Fitting a nanobody to a DUF7336 domain

A tryptophan sits in one loop of our target, a DUF7336 domain-containing protein, and the starting nanobody gathers both framework and loop residues around it. Nearby lie a largely hydrophobic stretch of strands and a loop rich in acidic side chains.

Target sequence: MQKVYFLYHVLYEDTDDEVAKIIGIYSSYKNAELAMERTKNKPGFIDFPDGFQILEDVLNRDSWVEGFVTYTYPID

Starting nanobody: QVQLQESGGGLVQAGGSLRLSCAASGNTRGLLKFGWYRQAPGKEREFVAGIFIDYTLYADSVKGRFTISRDNAKNTVYLQMNSLKPEDTAVYYCAAYNTRTQRDYWGQGTQVTVSS

In silico complex, binder last:
């Protein structure tokens, strides 16, 4: 079972103005995390660090909508 | 708390087209990932098409014939089915996944019948 990792960013979560954008798709959690680190200080992201999320997904189509794990970038 | 309602199924001749709709209602925030599945009598449910934000993927059996799309303003996902074959006959299910709560939701299904 091959896993992929979507790095994406969500603005205005839980509102009618919610916007989501895929930043990249990676072969490992570590690669997605490194991409997040490269992106977090860019314009449009630097003021919204809570918006970064990583979705672990499976290329096996039988599990497209079930059994997934979402990781949220913590603010420290 | 989310309800999914499929529509647009029916009877169609081989080579024809149908457009399925899946309308989400209720607390739809966080629904970024949607899919279409189908199940024919005596067969296991199979993946047809999926969309996550703007990323799409398709089962090999429908690639080039089916197109999944999403109306960002309406919490509605579509499946455009072209060049239909008798093998496409099935109940089609819409599914959604809330990436924040990690909950999944399923519609009740809509019948598609392709006659030769």
């Amino acid at each position: 079972m091959q896993k992929v990792y979507f790095l994406y960013h969500v603005l205005y979560e839980d509102t009618d103005d919610e916007v989501a954008k895929i930043i990249g798709i990676y072969s490992s959690y570590k690669n997605a995390e490194l991409a997040m680190e490269r992106t977090k200080n860019k314009p449009g992201f630097i003021d919204f660090p809570d918006g970064f999320q990583i979705l672990e997904d499976v290329l096996n189509r039988d599990s497209w909508v079930e059994g997934f794990v979402t990781y949220t970038y913590p603010i420290d | 708390q989310v309800q999914l309602q499929e529509s647009g199924g029916g009877l169609v001749q081989a080579g024809g087209s149908l457009r399925l709709s899946c309308a989400a209602s209720g607390n739809t925030r966080g629904l970024l990932k949607f899919g279409w599945y189908r199940q024919a009598p005596g067969k296991e449910r199979e993946f047809v098409a999926g969309i996550f934000i703007d990323y799409t993927l398709y089962a090999d059996s429908v690639k080039g014939r089916f197109t999944i799309s999403r109306d960002n303003a309406k919490n509605t996902v579509y499946l455009q089915m072209n060049s239909l074959k008798p093998e496409d006959t099935a109940v089609y299910y819409c599914a959604a996944y809330n990436t924040r709560t990690q909950r999944d939701y399923w519609g009740q299904g809509t019948q598609v019948t392709v006659s030769s």

Every structure and every effect on binding here is a computer prediction, not a measurement. Residues are numbered sequentially along each chain, with no antibody numbering scheme.

At the start, the binder's K33, Y37 and F47 meet that tryptophan, the target's W64. The binder's CDR2 loop covers the strands with F52, I53 and Y55, while its R29 and R100 reach the acidic loop. Each step alters the running best and is compared with it.

Is the K33→A/F52→E variant a weaker or stronger partner for the target?

Result: Far weaker, the prediction says. In CDR1, K33 forms a salt bridge with the target's D57, and in CDR2, F52 nestles among the target's F6, Y8, I22, L55 and W64. The variant has no reliable pose. Alanine cannot make the bridge and glutamate brings charge to a greasy patch, so either could be responsible.

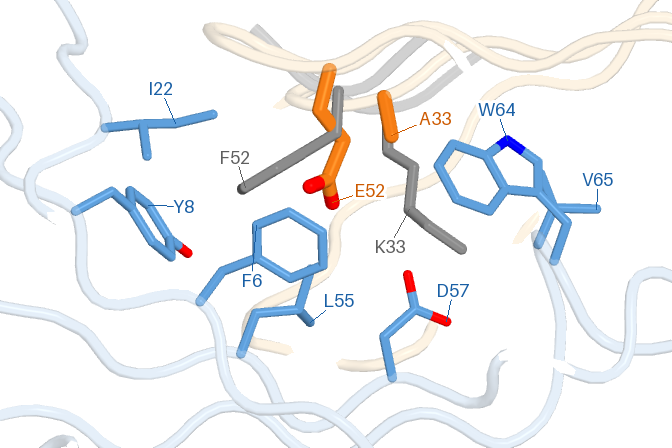
K33→A/F52→E laid onto the earlier pose near the target's F6, Y8, D57 and W64, with old side chains gray, new ones orange and target residues blue. Dashes in these pictures mark polar contacts in a single prediction; the text follows the consensus of the predictions, so the two can differ.

Which direction does binding move with Y58→W/D104→L?

Result: Nowhere; predicted binding stays about flat. Position 58 in CDR2 hydrogen-bonds to the target's R61 through its backbone, which tryptophan does just as well. In CDR3, L104 rests against the target's V65, which aspartate only grazes, but this brings no evident gain. Neither substitution is kept.

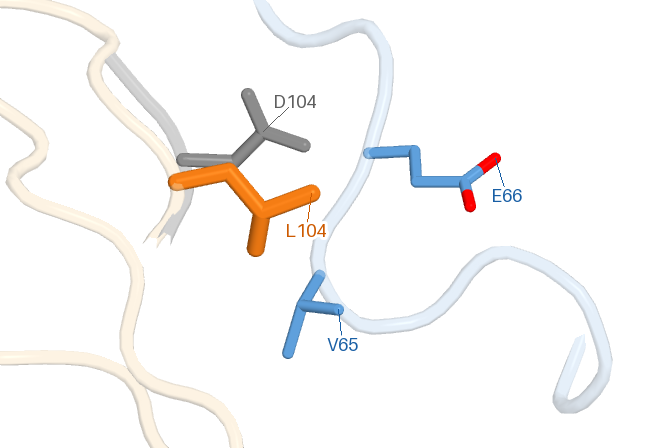
D104→L beside the target's V65 and E66.

Does L57→I/Y97→W weaken or strengthen the binder's association with the target?

Result: It strengthens the modelled association, and both substitutions carry forward. I57 in CDR2 touches the target's R61 and W64, as leucine does. W97 in CDR3 inherits tyrosine's contacts with the target's V65 and F68. The binder's Q102 also gains contact with F68, while its K33 loses that contact and its F34 and Y37 each give up a hydrogen bond. A broader ring may suit this hydrophobic spot, but the contacts do not clearly explain the gain.

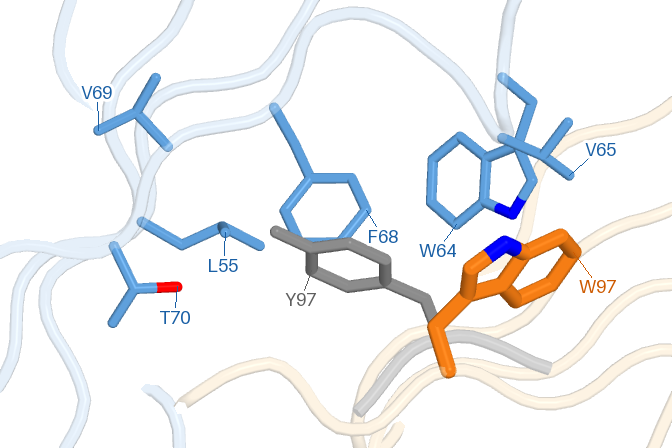
Y97→W among the target's W64, V65 and F68.

Predict the consequence of R29→N/Y58→M for target engagement.

Result: Stronger engagement is expected, and this becomes the running best. In CDR1, R29 lies along the target's D14 and T15 and forms a salt bridge with D16. The shorter, neutral N29 gives up the bridge and sits against the target's D14 and E18. The binder's Y58, by now only brushing the target's R61, becomes a methionine with no lasting contact. The reason for the gain is unclear, but that salt bridge is evidently dispensable.

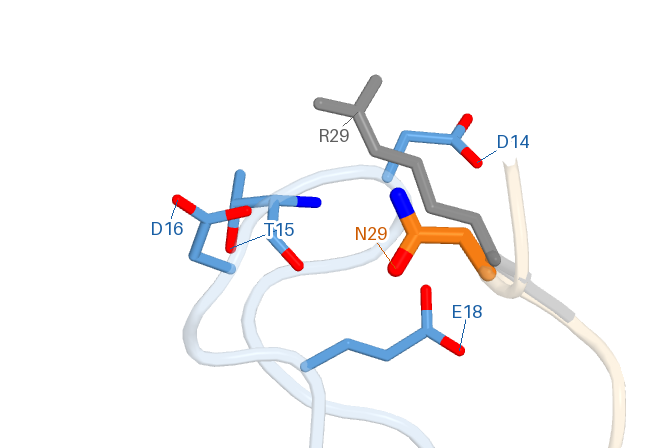
R29→N beside the target's D14, T15, D16 and E18.

Rank G50→H/Y55→L against the running best: which binds the target more strongly?

Result: The running best, by a wide predicted margin. Both positions are in CDR2. H50 presses against the target's W64, which glycine hardly reaches, and the binder's F47 and F52 lose their contact with it. L55 keeps tyrosine's contacts with the target's F6 and I25 but misses L59, and the binder's N29 slips off the target's E18. Histidine may crowd its neighbors, or leucine may cover too little surface.

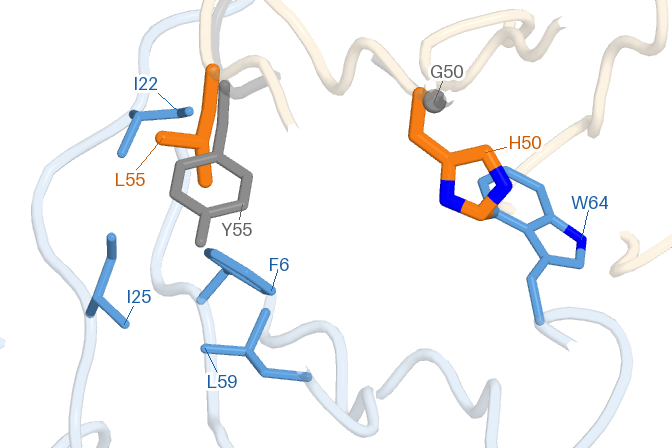
G50→H/Y55→L with the target's F6, I25, L59 and W64.

Is the I51→L/F52→R variant a weaker or stronger partner?

Result: Much weaker, it appears from the model, which finds no convincing pose. In CDR2, I51 only skims the target's W64, whereas F52 fills the patch around the target's F6, Y8, I22 and L55. Variants with either charge at 52 have now fared badly. That suggests a need for a hydrophobic side chain, though each carries a second substitution.

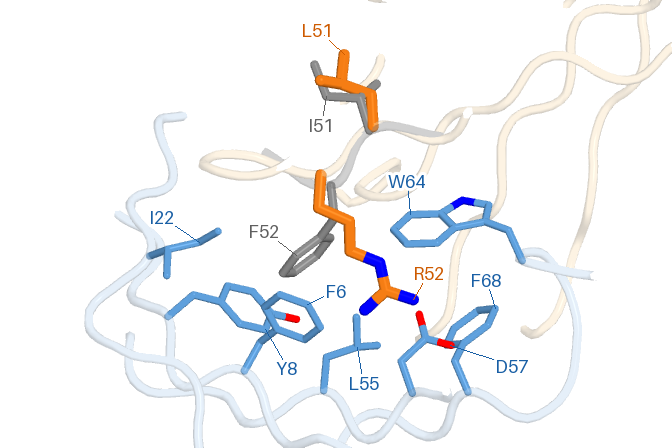
I51→L/F52→R laid onto the earlier pose, near the target's F6, Y8, I22, L55 and W64.

Which direction does binding move with L32→F/G35→H?

Result: Upward in the prediction, so both CDR1 substitutions are kept. L32 touches the target's Y8 and A20, and F32 extends that coverage to V10 and E18. H35 just reaches the target's W64, where glycine makes no regular contact. The binder's N29 gains hydrogen bonds to the target's E18 and the backbone of T15. The binder's Y37 now meets W64, while its K33, F47 and F52 let go. Plausibly the larger ring fills the strand surface and steadies CDR1, though histidine may contribute.

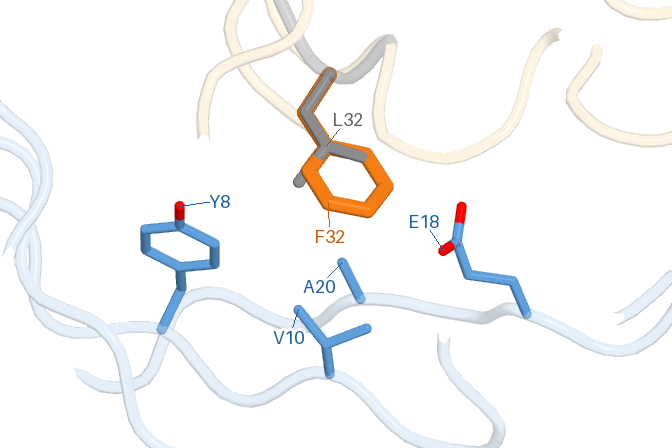
L32→F against the target's Y8, V10, E18 and A20.

Does F32→L/D54→N weaken or strengthen the association?

Result: It greatly weakens the computed association. Back to leucine, position 32 retains the target's Y8 and A20 but loses V10 and E18, and the binder's N29 loses its new hydrogen bonds. Position 54 in CDR2 only grazes the target's I22 with either side chain. This near reversal supports a role for the phenylalanine, although D54→N prevents a clean test.

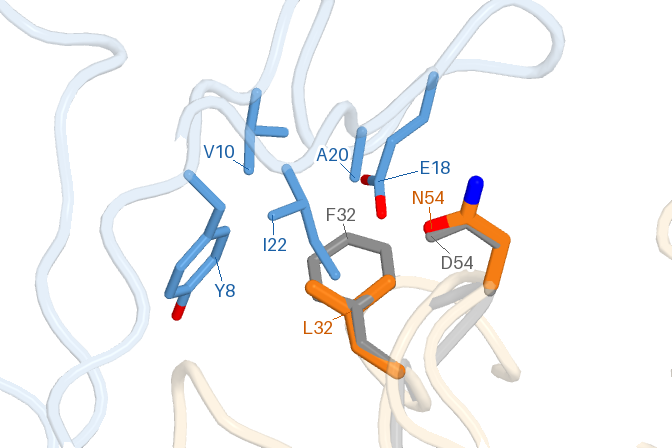
F32→L/D54→N with the target's Y8, V10, E18, A20 and I22.

What do F32→R/W97→Y mean for target engagement?

Result: Far weaker engagement is predicted. R32 forms salt bridges with the target's E13 and E18 and still touches V10, but leaves Y8 and A20. The binder's N29 again loses its hydrogen bonds. Like tryptophan here, Y97 lies against the target's W64 and F68, and it adds a hydrogen bond to the F68 backbone. The new polar contacts seem a poor trade for hydrophobic coverage.

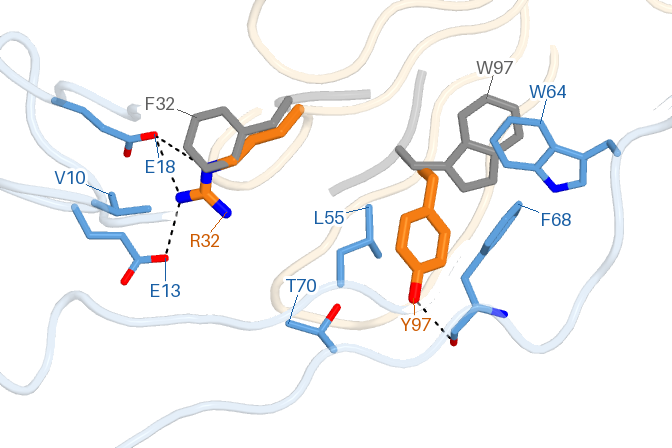
F32→R/W97→Y with the target's V10, E13, E18, W64 and F68.

Rank K33→F/A59→I against the running best: which binds more strongly?

Result: The running best is predicted to be far stronger. K33 pairs with the target's D57 and, in this design, again leans on F68, while F33 finds no stable partner. In CDR2, A59 brushes the target's R61, and I59 holds no contact. The pose shifts: the binder's Y37 and W97 leave the target's W64, W97 meets L55, and the binder's T99 loses its hydrogen bond to the target's T70. The lysine's charge may help hold the binder in register.

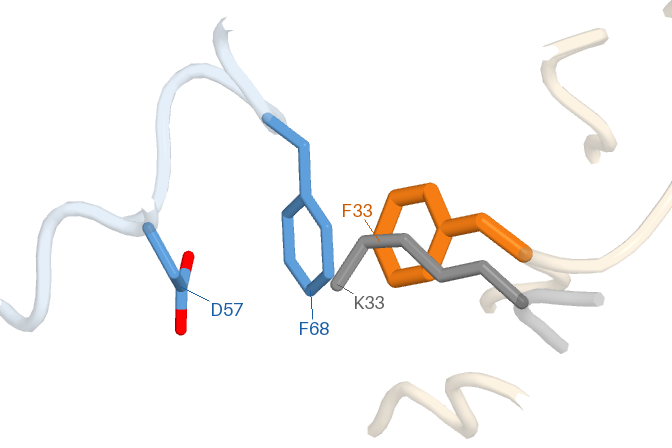
K33→F near the target's D57 and F68.

Is the G30→T/D104→W variant a weaker or stronger partner?

Result: Far weaker by prediction, with no dependable pose. G30 in CDR1 hydrogen-bonds through its backbone to the target's E18, and D104 sits at the fringe of the target's W64. Branched threonine may disturb a backbone shape that glycine allows, or tryptophan may be too bulky at 104.

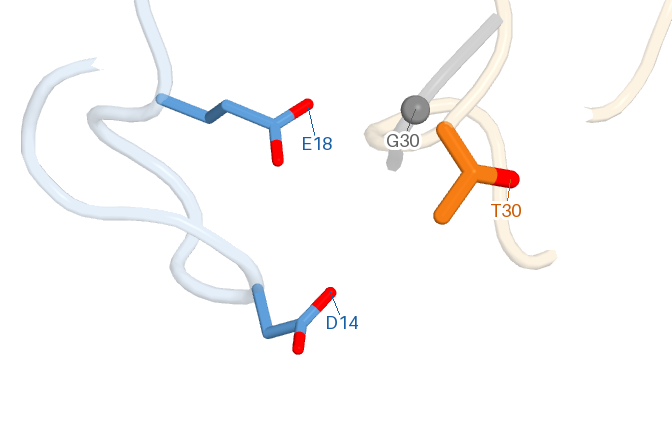
G30→T laid onto the earlier pose, beside the target's D14 and E18.

Which direction does binding move with D54→T/Q102→R?

Result: Sharply downward in the model, and the pose becomes uncertain. D54 has little contact with the target's I22. Q102 in CDR3, however, both lies against the target's F68 and hydrogen-bonds to its backbone. Arginine may be too long to do both, though D54 could also matter for the shape of CDR2.

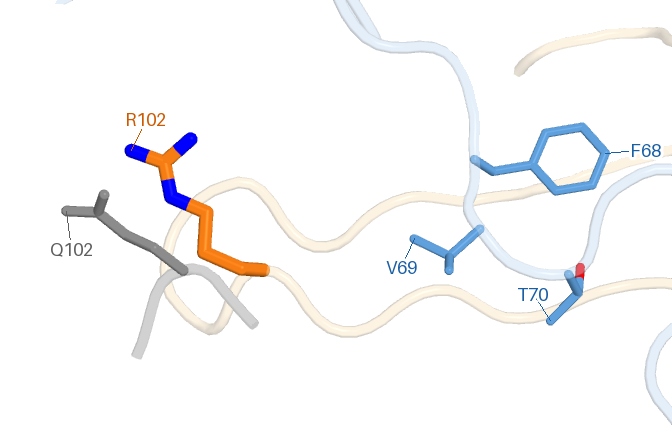
Q102→R beside the target's F68, V69 and T70.

Does Y55→A/Q102→F weaken or strengthen the association?

Result: It weakens the predicted association severely, leaving no trustworthy pose. Alanine removes the ring that covers the target's F6 and I25. Phenylalanine at 102 could in principle stack with the target's F68, but its side chain cannot hydrogen-bond as glutamine's can. Either loss might be enough.

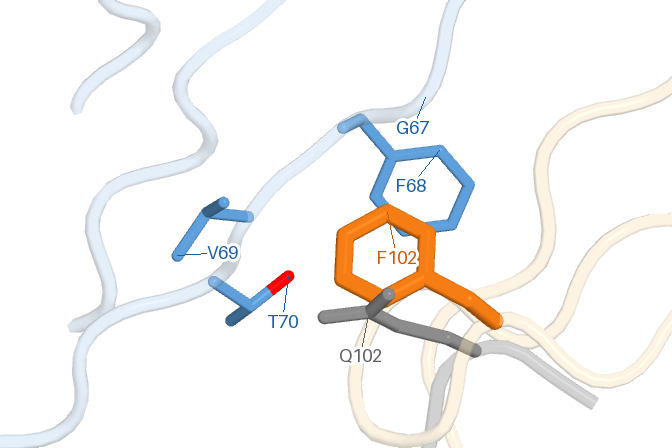
Q102→F laid onto the earlier pose, near the target's G67, F68, V69 and T70.

Predict the consequence of K33→E/D104→S for target engagement.

Result: Much weaker engagement is expected, and no pose can be assigned with confidence. Glutamate replaces the salt-bridge partner of the target's D57 with a like charge, while serine changes a position that scarcely touches the target's W64. Losing the lysine is the likelier cause, in keeping with the alanine and phenylalanine variants at 33.

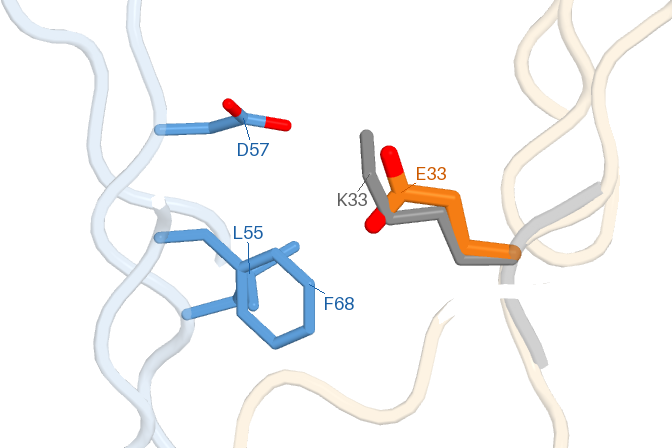
K33→E laid near the target's L55, D57 and F68.

Rank W97→V/D104→F against the running best: which binds more strongly?

Result: The running best, by a large computed margin; the variant has no reliable placement. Valine is probably too small to span the target's W64 and F68 as W97 does. Phenylalanine adds bulk at the edge of W64, so the two CDR3 substitutions cannot be judged separately.

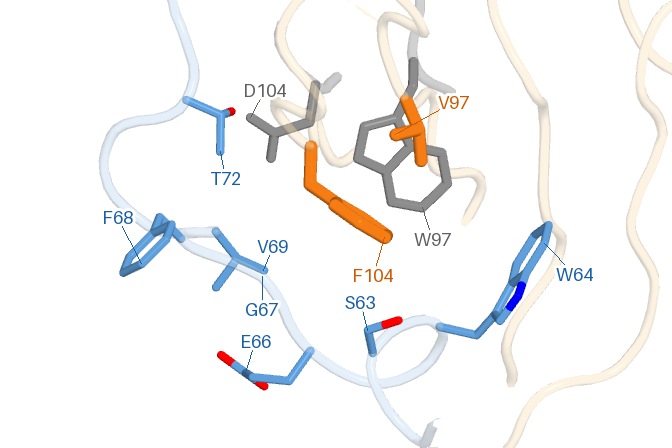
W97→V/D104→F around the target's W64, E66 and F68.

Is the N29→V/F32→N variant a weaker or stronger partner?

Result: Far weaker, according to the prediction. V29 keeps contact with the target's D14 but lacks asparagine's hydrogen bonds to T15 and E18. N32 leaves the target's Y8 and V10 and only grazes E18 and A20. The binder's G30 also loses its hydrogen bond to E18. Putting a greasy side chain at the polar loop and a polar one over the strands seems to mismatch both surfaces.

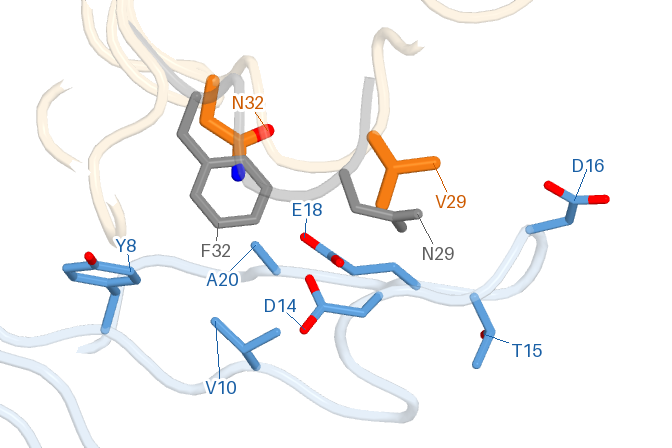
N29→V/F32→N with the target's Y8, V10, D14, T15, E18 and A20.

The overall best design carries R29→N/L32→F/G35→H/L57→I/Y58→M/Y97→W. It is predicted to bind far better than the starting nanobody, with moderate confidence in the modelled interface.

Final nanobody: QVQLQESGGGLVQAGGSLRLSCAASGNTNGLFKFHWYRQAPGKEREFVAGIFIDYTIMADSVKGRFTISRDNAKNTVYLQMNSLKPEDTAVYYCAAWNTRTQRDYWGQGTQVTVSS

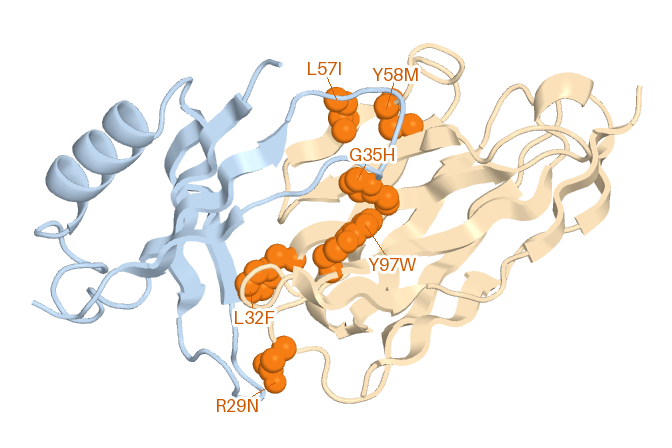
The final complex, with the target pale blue, the binder pale orange and side chains that differ from the start as orange spheres.

What does this target want from a binder? Since substitutions come in pairs, each preference is an inference. Over the target's strands, the predictions favor large hydrophobic side chains: F32 on the target's Y8, V10 and A20, F52 on its F6, Y8, I22 and L55, I53 alongside, and Y55 on its F6 and I25. Around the target's W64 they favor aromatic rings, with the binder's Y37, W106 and W97, the last also reaching the target's F68.

The favored polar contacts are specific. The binder's K33 pairs with the target's D57, and its R100 with E13 and D14. Its N29 and G30 hydrogen-bond to the acidic loop, its T99 to the target's Y8 and T70, and its Q102 to the backbone of F68.

The predictions argue against charge at binder positions 32 and 52, smaller side chains at 32, 55 and 97, and replacing G30, K33 or Q102. Extra bulk at 50 or 104 shows no benefit, and a new salt bridge is no promise of stronger predicted binding when it costs hydrophobic coverage.